Sequence changes in a minibinder designed against the toxin RelE

The target is the addiction module toxin RelE from an unclassified Candidatus Omnitrophota bacterium.

Target sequence: MAEYAAYYFQTEGGRAPVEEFINGLDPAAQRKFFFKRSLLEEFGPRLPQPHAKRLEENLYELRFETHAGQIRAFYCFDGKRIILVHAMKKKTQKLPAQEFALAVQRKNTYLAHKG

Starting binder sequence: MARESPRARRLLRRMREDLKRLYLDIKDDYRRHPEFYRGRLPGLARIYFERRYNIRPEEFSEANWEDLEREVEKLFQ

Predicted starting complex, target first:
């Protein structure tokens, strides 16, 4: 049994941007995401490189390669809950400042209003 | 021994197909990091399928899980 459980961040309107992003991927990439999600749920904050990287206080990046390129998914912890706040395809070596800022913003929004 | 339901049979069939695809998706990662995956892969696959198919305990017997886990072991060595 997994020690953690992953959930998608939801906007005020009830949309789940990460879920939408994943649903738009090809089937092989979706399977790989779901498998990597299982790794994340099993190991939590102990999931090591190269699977995960800590970006700042309570913000992490899950990375994996697909046939169409590298996917990056950003998450934070709320106890045993893992909140997937943002996901993107890698287009450059550097993480664009806009993508990082969005992940931080959603983390802060979630933690300020968590029930 | 619990009787295999039509639903459990359909799930096993789909999982066997998806397992082949999963193998192709992660085999390079598995081979690059054997110490990380050693002894864990059957259990990780079970967690993956439970989440993927939203399987409740009454829908899939421990014998069904054991069969799947043995196939994972064979496929990854």
């Amino acid at each position: 049994m997994a020690e953690y459980a992953a959930y998608y961040f939801q906007t005020e309107g009830g949309r789940a941007p990460v879920e939408e992003f994943i649903n738009g991927l090809d089937p092989a990439a979706q399977r790989k995401f779901f498998f990597k999600r299982s790794l994340l749920e099993e190991f939590g904050p102990r999931l090591p490189q190269p699977h995960a990287k800590r970006l700042e206080e309570n913000l992490y990046e899950l990375r994996f390669e697909t046939h169409a390129g590298q996917i990056r998914a950003f998450y934070c912890f709320d106890g045993k809950r893992i909140i997937l706040v943002h996901a993107m395809k890698k287009k450059t070596q550097k993480l664009p400042a806009q993508e990082f800022a969005l992940a931080v913003q959603r983390k802060n929004t979630y933690l300020a209003h968590k029930g | 021994m619990a009787r295999e339901s039509p639903r459990a049979r359909r799930l096993l069939r789909r999982m066997r197909e998806d397992l082949k695809r999963l193998y192709l998706d992660i085999k390079d990662d598995y081979r690059r990091h054997p110490e990380f995956y050693r002894g864990r892969l059957p259990g990780l696959a079970r967690i993956y399928f439970e989440r993927r198919y939203n399987i409740r305990p009454e829908e899939f017997s421990e014998a069904n899980w054991e069969d799947l886990e043995r196939e994972v072991e064979k496929l990854f060595q």

All structures and binding effects described here are computed, and none has been measured.

The first variant changes binder leucine 22 to glutamine, isoleucine 26 to leucine, leucine 44 to valine and isoleucine 47 to leucine. It is a poorer predicted binder than the starting design, which remains the baseline. Originally, Leu22 and Ile26 rest on target Phe35, Leu44 on target Leu39 and Glu42, and Ile47 on Glu42. The variant cannot be placed reliably on the target, and no single change can be blamed.

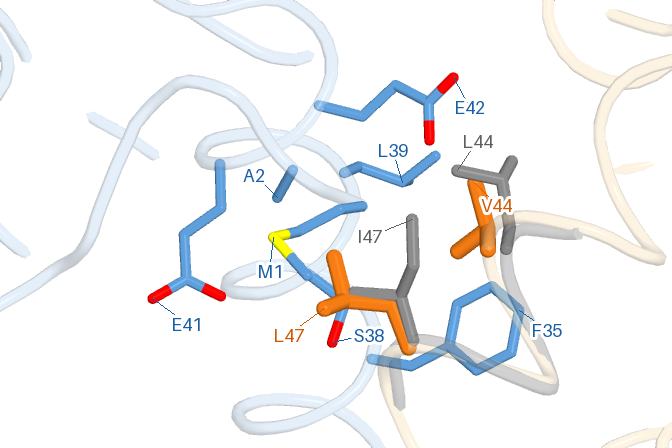
Leucine 44 to valine and isoleucine 47 to leucine near target Phe35, Leu39 and Glu42, with old side chains gray, new ones orange and target residues blue. The close-ups each come from a single predicted structure, whose polar contacts are dashed; the text follows the consensus of the predictions, so the two can differ.

Changing binder tyrosine 37 to asparagine is predicted to be severely damaging. This loop tyrosine lies against target Phe35, and without it the model finds no convincing binding arrangement. A small, polar amide probably cannot replace the broad face of the ring.

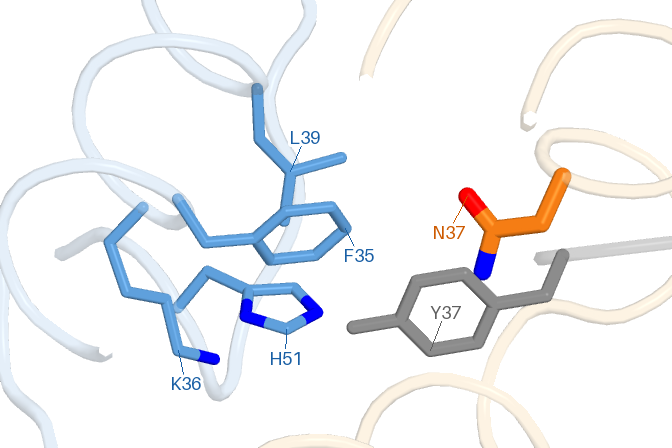
Tyrosine 37 to asparagine, with target Phe35, Lys36, Leu39 and His51.

With glycine 43 to lysine, in the binder's second helix, the predicted effect is positive. Glycine makes no lasting contact, whereas lysine lies along target Glu42 and forms a salt bridge with it. The charge pairing plausibly explains the gain, and replacing a flexible glycine may also steady the helix. Lys43 enters the baseline.

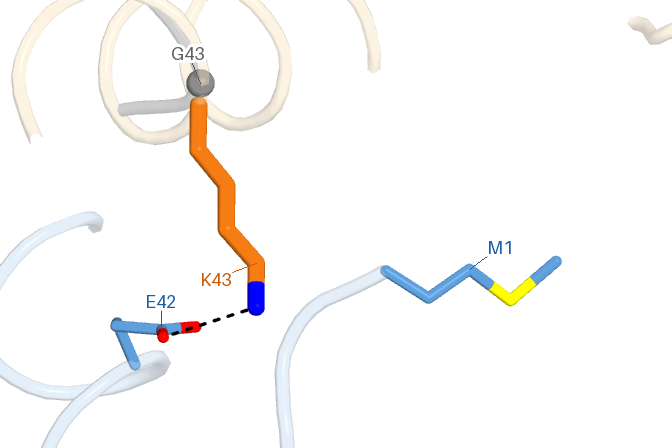
Glycine 43 to lysine, with target Met1 and Glu42.

The next variant, binder leucine 44 to aspartate, is far less likely to bind, by the model, and is set aside. Leu44 nestles among target Phe35, Leu39 and Glu42, but no dependable complex emerges with aspartate. Burying a carboxylate between hydrophobic side chains, beside another acid, is likely to be costly.

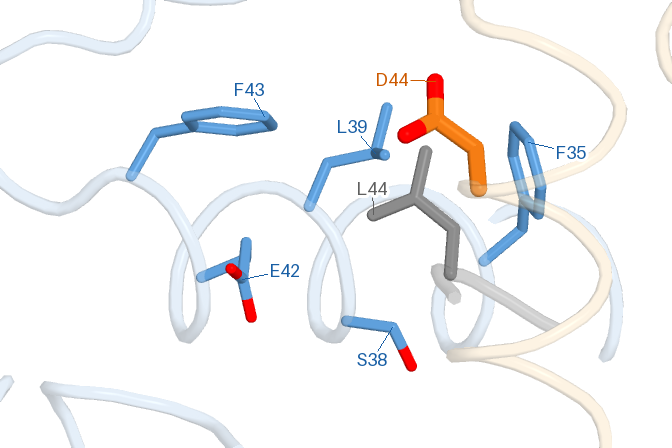
Leucine 44 to aspartate, with target Phe35, Leu39, Glu42 and Phe43.

When leucine 22 is changed to threonine in the first helix, the binder is predicted to bind more weakly. Leucine sits against target Phe35, while threonine only grazes that ring and target Arg31. The shorter, more polar side chain appears to leave the ring poorly covered, and Leu22 stays.

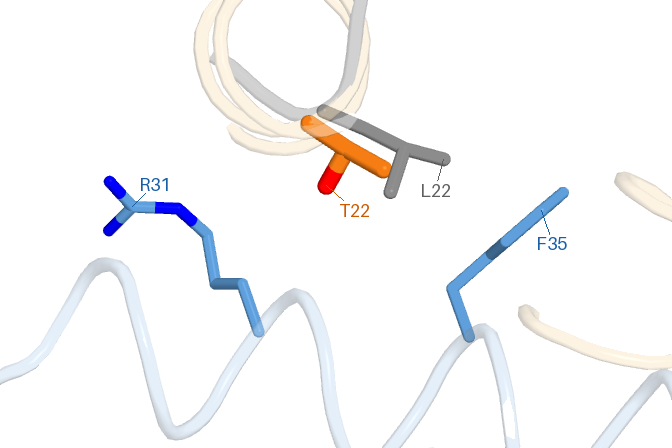
Leucine 22 to threonine, with target Arg31 and Phe35.

Together, binder arginine 21 to isoleucine, leucine 44 to isoleucine, arginine 51 to glycine and arginine 52 to glutamine are predicted to be tolerated, with no clear gain, so the baseline stands. Ile21 still touches target Arg31, without the like charge. Ile44 keeps the leucine's partners and adds target Ser38, and Gln52 maintains contact with target Phe34. Gly51 gives up a salt bridge to target Glu41 but also removes a positive charge near target Arg37. Gains and losses may cancel.

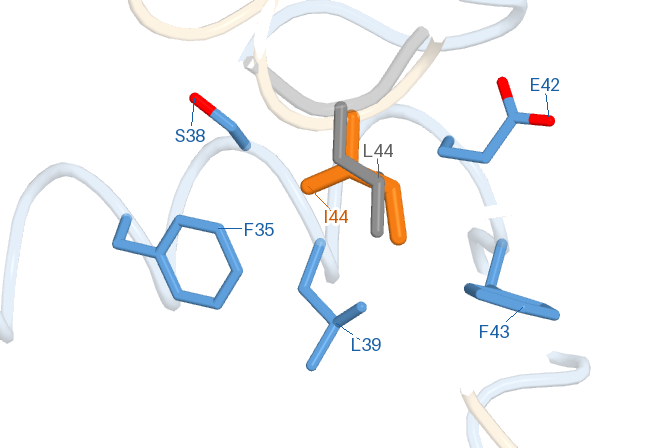
Leucine 44 to isoleucine, with target Phe35, Ser38, Leu39, Glu42 and Phe43.

Histidine 33 to tyrosine, in the binder's loop, gives a better predicted binder. Histidine meets only target Pro50, whereas tyrosine spans Pro50 and its neighbor His51. Aromatic rings stack well on proline and histidine, and the larger side chain presumably covers more of this target loop. Tyr33 is carried forward.

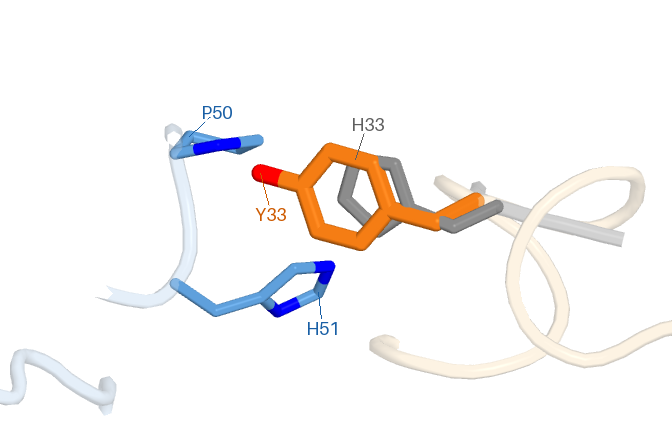
Histidine 33 to tyrosine, with target Pro50 and His51.

On its own, binder arginine 21 to isoleucine leaves predicted binding essentially unchanged. Both side chains lean on target Arg31, and isoleucine removes the close approach of like charges. That repulsion seems to cost little, perhaps because water screens it. The baseline retains Arg21.

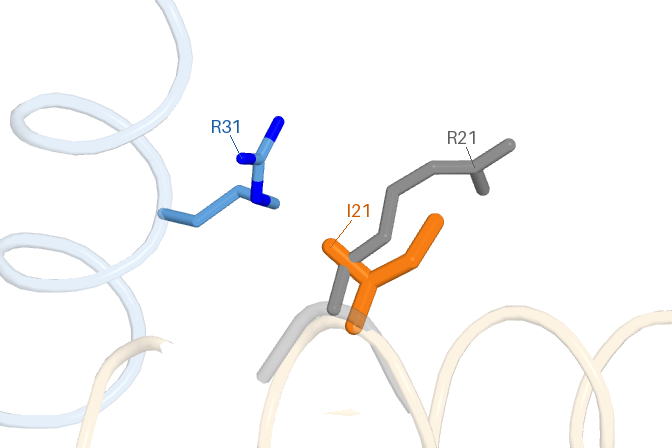
Arginine 21 to isoleucine, with target Arg31.

For aspartate 29 to asparagine, in the binder's first helix, the predicted effect is negative. Aspartate forms salt bridges with target Lys32 and Lys36, while asparagine merely brushes Lys36 and target His51. Binder Tyr37 also loses its hydrogen bond to Lys36, although binder Asp25 gains contact with Lys32. Since the two side chains are similar in size, the missing charge is the likely cause. The change is not kept.

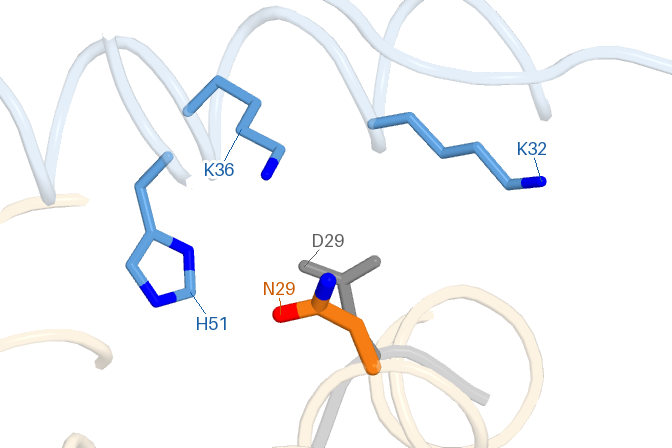
Aspartate 29 to asparagine, with target Lys32, Lys36 and His51.

Changing binder lysine 43 to aspartate makes binding less likely, by the model. The packing and salt bridge with target Glu42 vanish, and aspartate finds no stable partner. This supports the view that the site favors a long, positive side chain, and Lys43 remains.

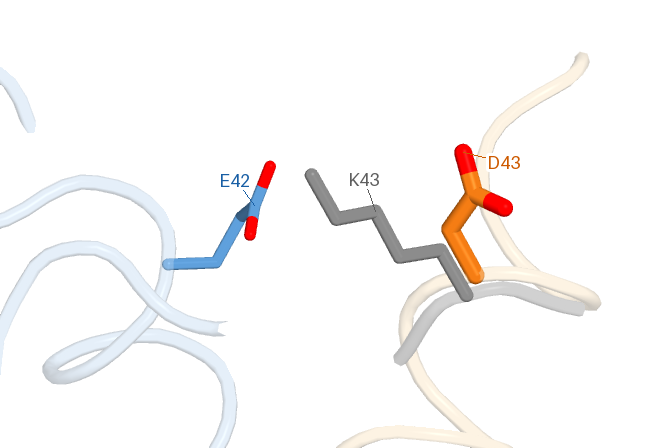
Lysine 43 to aspartate, with target Glu42.

A variant with isoleucine 47 to tyrosine, in the second helix, is predicted to bind more weakly and is dropped. Isoleucine fits against target Ala2, Ser38 and Glu42. Tyrosine keeps Ala2 and Ser38 but trades Glu42 for target Glu41, with which it forms a hydrogen bond. Meanwhile, binder Lys43 loses its hold on Glu42, and binder Tyr48 loses a backbone hydrogen bond with Ser38. The bulky ring seems to disrupt more than it adds.

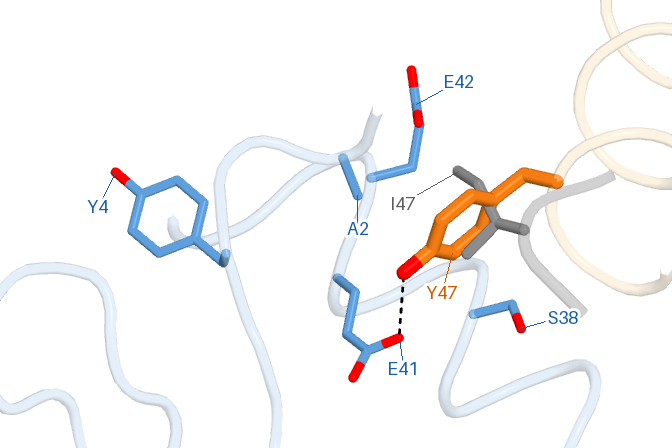
Isoleucine 47 to tyrosine, with target Ala2, Ser38, Glu41 and Glu42.

Combining binder tyrosine 37 to phenylalanine, arginine 40 to asparagine, leucine 41 to serine and arginine 52 to glutamate yields a much poorer predicted binder. Tyr37 touches target Phe35 and His51 and hydrogen-bonds to target Lys36, whereas Phe37 shifts to target Leu47 and Pro48. Asn40 stays on target Phe43, but Ser41 loses the leucine's light contact with Phe35. Glu52 leaves target Phe34 to pair with target Arg31, which loses its salt bridge to binder Asp25. Uncovering Phe35 may contribute, though the individual effects cannot be separated. None of the changes is retained.

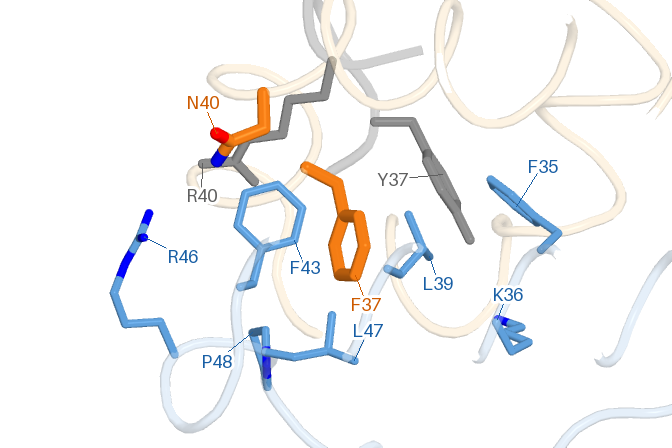
Tyrosine 37 to phenylalanine and arginine 40 to asparagine, with target Phe35, Lys36, Phe43, Leu47 and Pro48.

The change of binder aspartate 29 to glutamate is predicted to be advantageous, and it joins the baseline. Glutamate keeps the salt bridge to target Lys36, while binder Asp28 takes over the one to target Lys32. Giving each lysine its own acid may be the benefit. The contacts do not fully explain the gain, however, because binder Phe36 loses touch with target Leu47 and binder Tyr37 loses its hydrogen bond to Lys36.

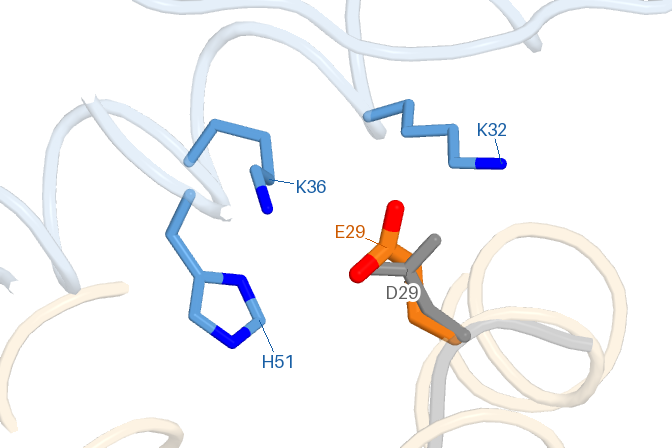
Aspartate 29 to glutamate, with target Lys32, Lys36 and His51.

With binder tyrosine 33 to phenylalanine, arginine 40 to leucine, tyrosine 48 to asparagine and arginine 51 to glutamate, the predicted effect is strongly negative, and the baseline is unchanged. In the baseline, Tyr33 covers target Pro50 and His51, Arg40 rests on target Phe43, and Tyr48 lies against target Phe34 and Phe35. Arg51 bonds to target Glu41 and the backbone of target Ala6. The variant has no trustworthy bound structure. Losing the ring at 48 and placing an acid near Glu41 are plausible causes, but neither is tested alone.

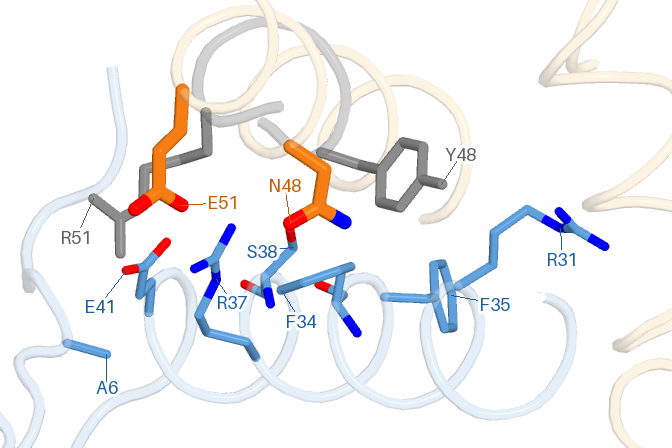
Arginine 51 to glutamate and tyrosine 48 to asparagine, laid onto the baseline's pose, with target Ala6, Phe34, Phe35 and Glu41.

Binder isoleucine 47 to valine gives a poorer predicted binder. Valine still touches target Ala2 and Ser38 but, being a carbon smaller, no longer reaches target Glu42. Tyrosine also loses that contact, which suggests that the site needs a close match in size and shape. Ile47 stays.

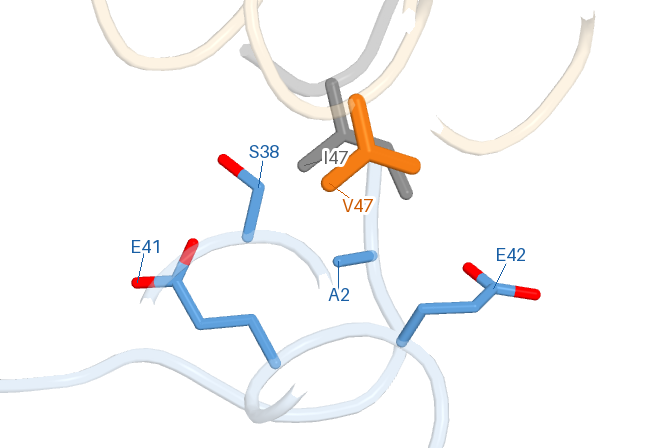
Isoleucine 47 to valine, with target Ala2, Ser38, Glu41 and Glu42.

A variant carrying binder aspartate 25 to glutamine, arginine 40 to isoleucine, leucine 41 to methionine and phenylalanine 60 to leucine is predicted to bind more tightly, and becomes the baseline. Gln25 stays against target Ala28 and exchanges the salt bridge with target Arg31 for a backbone hydrogen bond with target Lys32. Arg31 now pairs with binder Asp18 and touches binder Leu22. Ile40 and Met41 preserve the contacts with target Phe43 and Phe35, respectively, and position 60 remains off the interface. Binder Phe36 regains target Leu47, while the Asp28 salt bridge and the backbone hydrogen bond of binder Tyr48 are lost. Better nonpolar packing may contribute, but the credit belongs to the set.

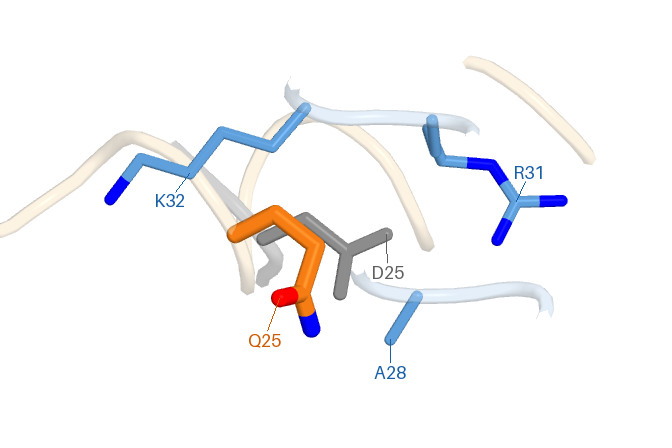
Aspartate 25 to glutamine, with target Ala28, Arg31 and Lys32.

This last variant is the best overall and a far better predicted binder than the starting design, with a confidently modelled interface.

Final binder sequence: MARESPRARRLLRRMREDLKRLYLQIKDEYRRYPEFYRGIMPKLARIYFERRYNIRPEELSEANWEDLEREVEKLFQ

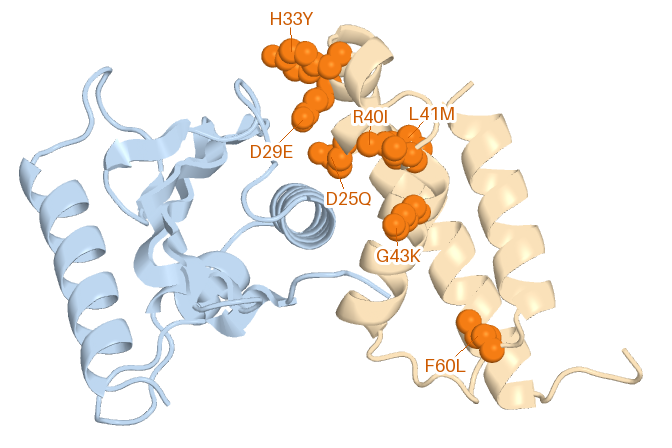
The final complex, with the target pale blue, the binder pale orange and side chains that differ from the start as orange spheres.

The predictions favor a binder that covers target Phe35 and the nearby Phe34, Leu39 and Phe43 with nonpolar and aromatic side chains. Binder Leu22, Tyr37 and leucine or possibly isoleucine at 44 have the clearest support, with Ile26, Ile40, Met41 and Tyr48 completing the surface. Binder Phe36, never varied, reaches from that patch to the target loop, where Tyr33 lies on Pro50 and His51. Around this core, the model prefers an acid at binder position 29, ideally glutamate, for target Lys36, and both lysine at 43 and isoleucine at 47 for target Glu42. Position 21 accepts arginine or isoleucine. The predictions disfavor small polar residues at 22 and 37, aspartate at 43 or 44, loss of the charge at 29, and a smaller or much bulkier side chain at 47.